Student: The target is an archaeal MazF family transcriptional regulator: MKGKIVLIPFPFTDLKTVKKRPALVILEREHDVTVAFISSKIPDHLDKYTVVINKEHLEFKLTGLKVDSTIYLDKLSTVKKDLISGEIGEIGSLLRMQINERLKKIFLL

The starting design is a 72-residue minibinder: SEPVERYLSPARMLRRKYGKRLKVRLKRVKKTGELYAEFDIRVGKQRALLDFFFDTKEEREEFRRRVKEILQ

Predicted starting complex, target first:
């Protein structure tokens, strides 16, 4: 599952309304995954914690995303696999190259 | 392993695959001062920008010198 873009339900504060959000799988274990959040909000400036994927990107169609989007590599969650409601796409080789280098820098101890 | 190789290896791979459609620029984030390499690939109306952040000015300067050989 690593590198797949999946839909994960996010409960609202009322716990009755659920909205599905895209997320990038960066780690997989037997019963859970760790994902990086994806949002349609585009940052005002470049930083090493975000990767922007616009609709003109060579690999945009492969991602299954529908709008210009940002991957937040510093905003992670570990969730049970049964919470994944669908797989919409994946990051291609260019995004993997960029993201893998970013992950190394972000999480180097 | 050699620290600058993590930037030169992608440059060689992308140059091999995309040829002159790959441009490489050395840039600075205005707000933070962080130094990075921008790999810009254009194919028709589509584009990919890959950003690789340097740890030091020395690493950036070594990359600058050596990437010229890759891009010629």
């Amino acid at each position: 599952m690593k590198g797949k873009i999946v839909l994960i339900p996010f409960p609202f504060t009322d716990l009755k309304t659920v909205k599905k959000r895209p997320a990038l799988v960066i780690l997989e274990r037997e019963h859970d995954v760790t994902v990086a959040f994806i949002s349609s909000k585009i940052p005002d400036h470049l930083d090493k914690y975000t990767v922007v994927i616009n609709k003109e990107h060579l690999e945009f169609k492969l991602t299954g995303l529908k709008v210009d989007s940002t991957i937040y590599l510093d905003k992670l969650s570990t969730v049970k696999k049964d919470l994944i409601s669908g797989e919409i796409g994946e990051i291609g080789s260019l995004l993997r190259m960029q993201i893998n280098e970013r992950l190394k820098k972000i999480f180097l101890l | 392993s050699e620290p600058v190789e993590r930037y030169l290896s992608p440059a060689r791979m992308l140059r091999r695959k995309y040829g002159k459609r790959l441009k490489v620029r050395l840039k600075r984030v205005k707000k933070t001062g962080e130094l990075y390499a921008e790999f810009d690939i254009r194919v028709g109306k589509q584009r990919a920008l890959l950003d690789f952040f340097f740890d030091t000015k020395e690493e950036r300067e070594e990359f600058r010198r050596r990437v010229k050989e890759i891009l010629q």

Where do they meet?

Tutor: The binder's first helix and its strands face target loop residues H45 to K48 and E56 to L58, and a helical stretch including L94, M97, Q98, E101, R102 and K105. Every structure and effect on binding here comes from a prediction model's assessment of the interface, not from measurement.

Student: The first round substitutes V29F in the binder's first strand, where valine grazes target L46. What happens?

Tutor: The modelled interface deteriorates. The ring reaches target L46 and D47, but binder D51 and F53 lose L46, so its bulk probably displaces them.

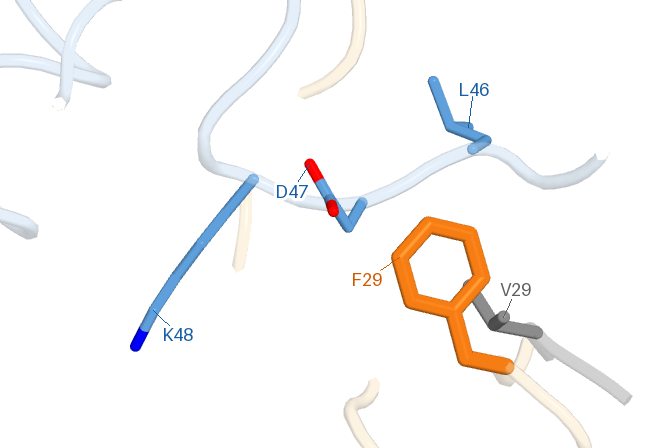
V29F is shown near target L46, D47 and K48, with the old side chain gray, the new one orange and target residues blue. Here and below, any dashes link polar atoms that lie close in one sampled model; the text follows the consensus of the predictions, so the two can differ.

Student: What about L14W with K31Q? Helical L14 touches target M97, and loop residue K31 touches target H45.

Tutor: Predicted binding is weaker. Both contacts persist and tryptophan adds target L94, but binder R47 loses its backbone hydrogen bond to target L58. The large ring may shift the fit, though either substitution could be responsible.

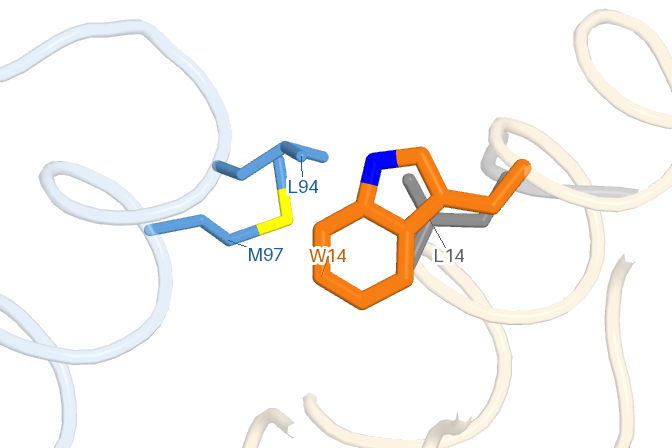
L14W is shown with target L94 and M97.

Student: Next come Q46P and D51E, in the third strand. Q46 touches target L58, while D51 touches target L46 and forms a salt bridge with R102.

Tutor: Predicted binding hardly changes, so neither is kept. Those contacts survive, and E51 adds a hydrogen bond to target Q98.

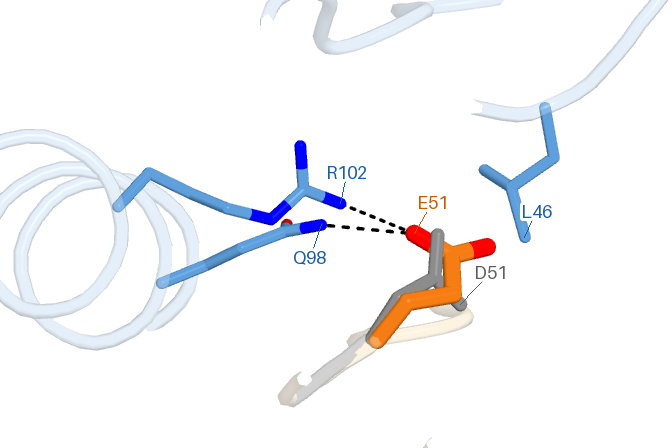
D51E is shown with target L46, Q98 and R102.

Student: And D51E alone, from the same contacts with target L46 and R102?

Tutor: The modelled interface improves, making this the current lead. Glutamate's extra carbon apparently lets it reach target Q98 while keeping the salt bridge. Proline, which suits strands poorly, may have cancelled that benefit before.

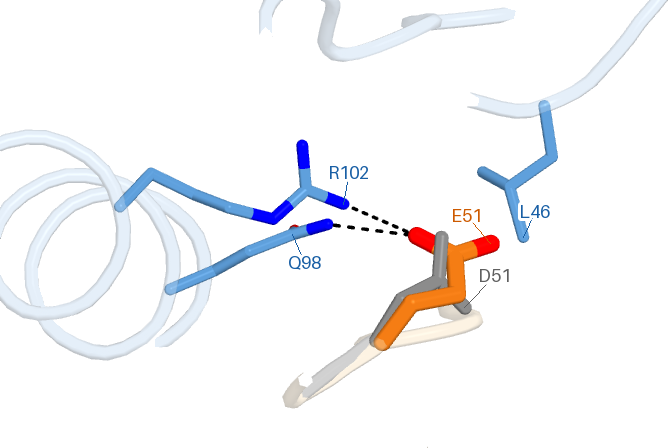
D51E appears beside target L46, Q98 and R102.

Student: How about E34V with F53Y? E34, in the second strand, skims target K48. F53, in the third, lies against target L46, D47, K48, R102 and K105.

Tutor: The prediction is about level. V34 makes no lasting contact. Y53 gains a hydrogen bond to the backbone of target D47 but stops nestling against L46 and K105, perhaps an even trade.

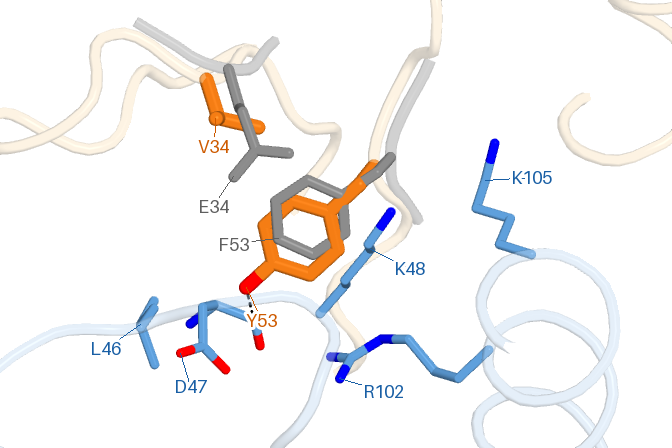
F53Y and E34V are shown with target L46, D47, K48, R102 and K105.

Student: What does L49N do? That third-strand leucine only brushes target Q98.

Tutor: It leaves predicted binding much the same. Asparagine is just as peripheral, which probably explains the tolerance.

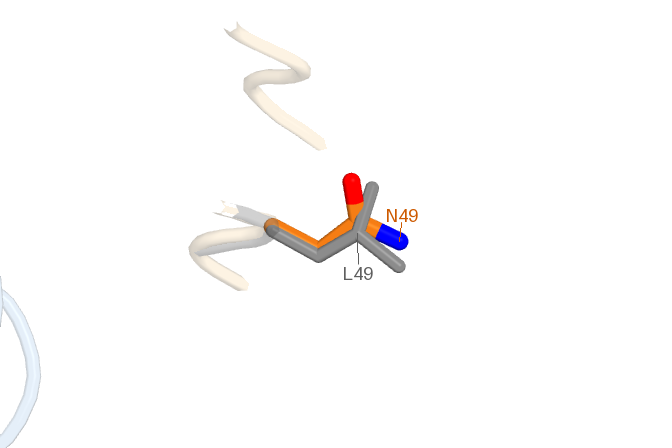
L49N is shown with no target residue close enough to draw.

Student: And Y36Q, where the second-strand tyrosine rests against target L46?

Tutor: That is expected to hurt. Glutamine holds no lasting contact, and binder V29 and F53 also lose target L46. The ring seems to support a hydrophobic cluster around that leucine.

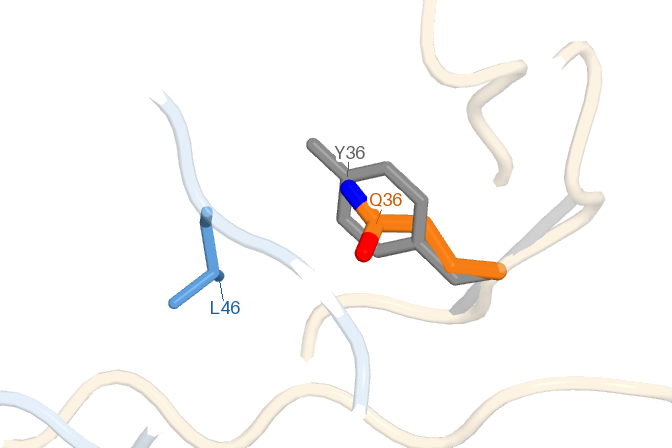
Y36Q is shown with target L46.

Student: In the first helix, M13 touches target M97. What about M13R?

Tutor: The modelled interface holds steady. Arginine only grazes M97, suggesting that the methionine's contact contributes little.

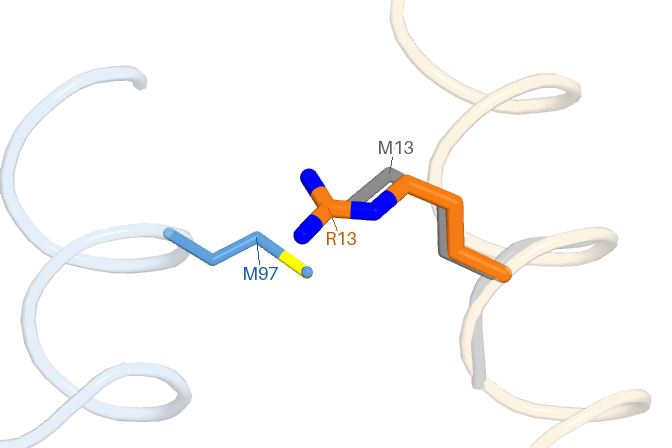
M13R is shown with target M97.

Student: Now Q46N with F53Q. Q46 touches target L58, and F53 spans the target's L46 loop, R102 and K105.

Tutor: Predicted binding is far weaker. N46 gains a hydrogen bond to the backbone of target E56, but Q53 keeps only a backbone bond to target K105. Losing the ring's packing may contribute, though neither substitution is isolated.

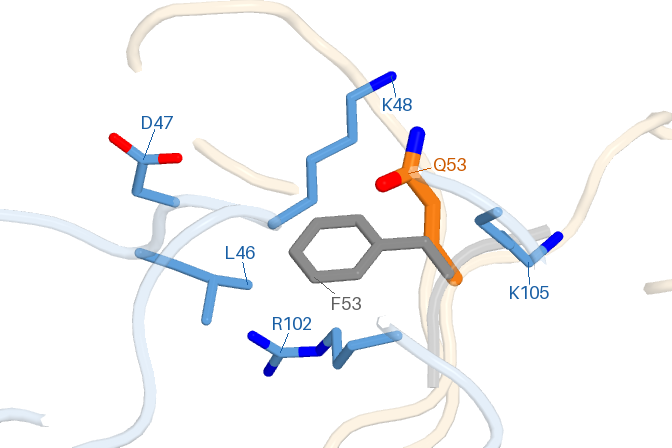
F53Q is shown with target L46, D47, K48, R102 and K105.

Student: What if that same ring changes through F53E, together with L49I at the leucine skimming target Q98?

Tutor: Predicted binding is essentially unchanged. I49 stays peripheral, and E53, like Q53, keeps only the backbone bond. The contacts don't explain the difference, although nearby target K48, R102 and K105 might favor a negative charge. The ring is apparently not indispensable.

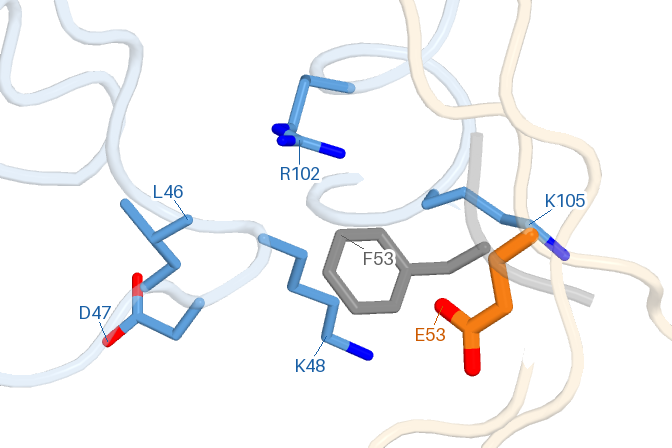
F53E is shown with target L46, D47, K48, R102 and K105.

Student: Then R6E with F52A? Helical R6 forms a salt bridge with target E101 but sits near the positive K105. Third-strand F52 covers target M97, Q98 and E101.

Tutor: The modelled interface deteriorates. E6 pairs with target K104 but faces E101's like charge, and A52 retains only E101. Repulsion and lost hydrophobic cover are both plausible causes.

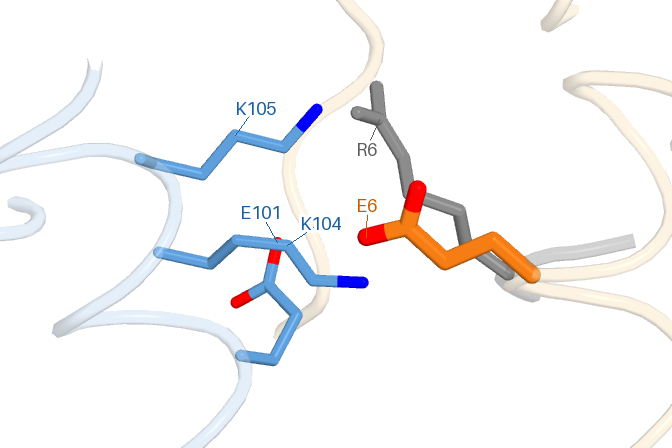
R6E is shown with target E101, K104 and K105.

Student: Suppose R6E, again replacing the partner of target E101, comes with D55P. Loop residue D55 forms a salt bridge with target K105.

Tutor: This pair is also expected to hurt. E6 takes over the bridge to K105, which proline scarcely reaches, but still sits beside E101. That repulsion could explain both rounds, though R6E never appears alone.

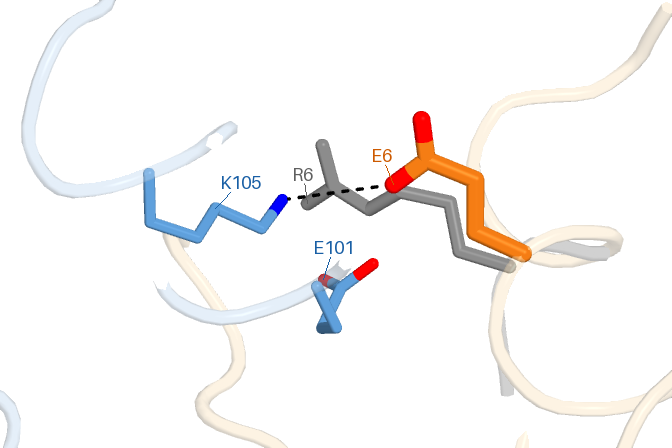
R6E is shown with target E101 and K105.

Student: What about I41E with E51N? Second-strand I41 touches target L58 and L94, while E51 bonds to target Q98 and R102.

Tutor: Predicted binding is much weaker. E41 loses both leucines, and N51 keeps hydrogen bonds but no salt bridge. A charge beside a hydrophobic patch and a lost ion pair could each be costly.

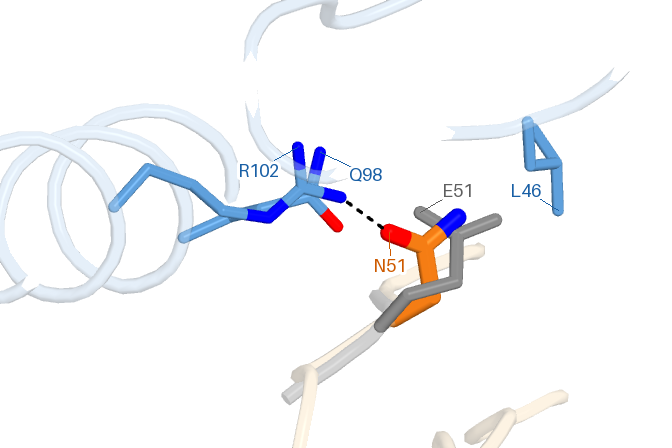
E51N is shown with target L46, Q98 and R102.

Student: And V67L, in the second helix, where valine has no lasting target contact?

Tutor: The prediction stays about the same, probably because leucine is also away from the interface.

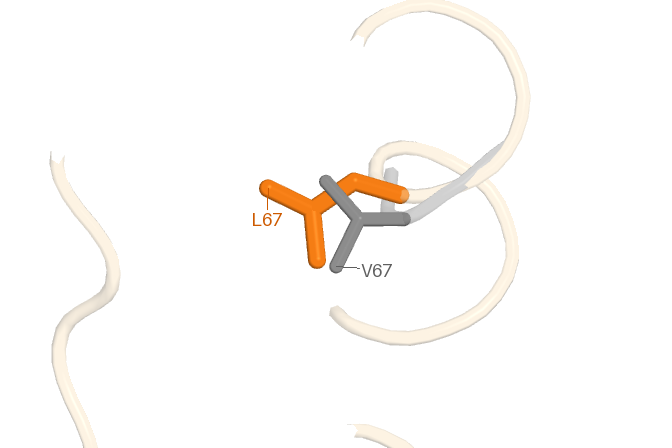
V67L is shown with no target residue near enough to draw.

Student: Next is Q46S with E51G. Q46 touches target L58, and E51 engages target L46, Q98 and R102.

Tutor: The modelled interface deteriorates. Serine still touches L58, but glycine retains only a backbone bond to R102. Removing the acidic side chain is the likelier cause, though the two changes aren't separated.

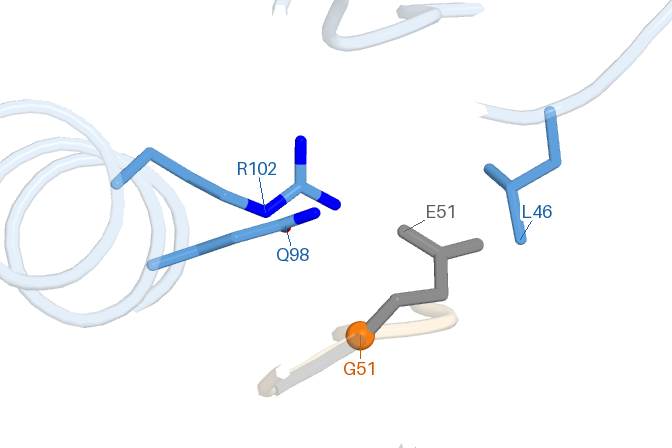
E51G is shown with target L46, Q98 and R102.

Student: How about Q46L with A48S? Both third-strand residues touch target L58, and A48 also touches H57.

Tutor: Predicted binding is stronger, and this becomes the current lead. Binder L46 touches target E56 and L58, while S48 hydrogen-bonds to target H57 and the backbone of L58. Binder R47 loses its own bond to L58, but the small hydroxyl and added packing together seem to outweigh that.

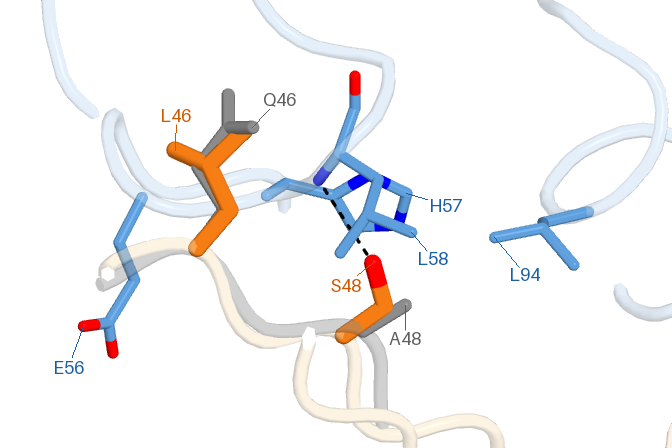
A48S and Q46L are shown with target E56, H57, L58 and L94.

Student: What does L46E do to that new binder leucine against target E56 and L58?

Tutor: It makes little predicted difference, so leucine stays. Glutamate keeps only the L58 contact. This hints that serine mattered more in the previous round, without proving it.

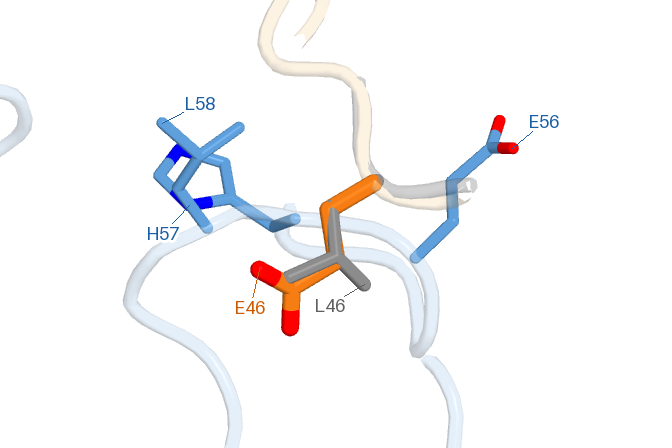
L46E is shown with target E56, H57 and L58.

Student: And F52V with F53D? F52 covers target M97, Q98 and E101, and F53 spans the target's L46 loop, R102 and K105.

Tutor: The modelled interface deteriorates sharply, and the binder can no longer be placed reliably, so its contacts are unknown. Removing both neighbouring rings may strip away too much packing.

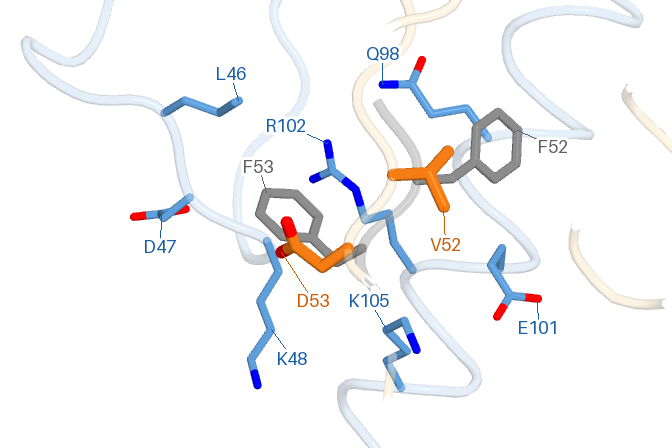
F53D and F52V are laid onto the earlier design's pose, with target L46, D47, K48, Q98, E101, R102 and K105.

Student: Which design comes out best?

Tutor: The one carrying Q46L, A48S and D51E: SEPVERYLSPARMLRRKYGKRLKVRLKRVKKTGELYAEFDIRVGKLRSLLEFFFDTKEEREEFRRRVKEILQ

Its modelled interface is confident, and predicted binding is far stronger than at the start.

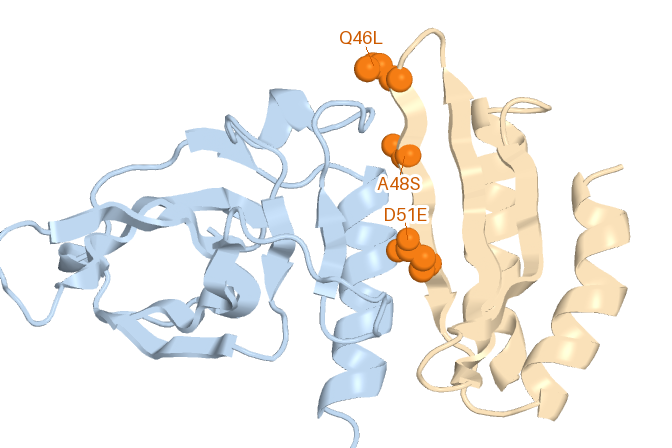
The final complex shows the target in pale blue, the binder in pale orange and side chains that differ from the start as orange spheres.

Student: So what does this target want from a binder?

Tutor: The predictions favor a third strand that combines polar bonds with hydrophobic cover. The clearest preference is glutamate at binder position 51, reaching target Q98 and R102. Serine at 48, paired with leucine at 46, suits the target's H57 and L58 loop, though 46 also accepts glutamate. Binder Y36 should stay against target L46, with a small neighbour at 29.

Evidence from paired substitutions also favors hydrophobic I41 by target L94, aromatic F52 over target M97, R6 opposite target E101 and D55 opposite target K105. Binder positions 13, 49 and 67 tolerate the changes tried, and 53 accepts tyrosine or glutamate in some combinations. The predictions argue against extra bulk at 29 and perhaps 14, an acid at 6 or 41, losing the charge at 51, and removing both rings at 52 and 53.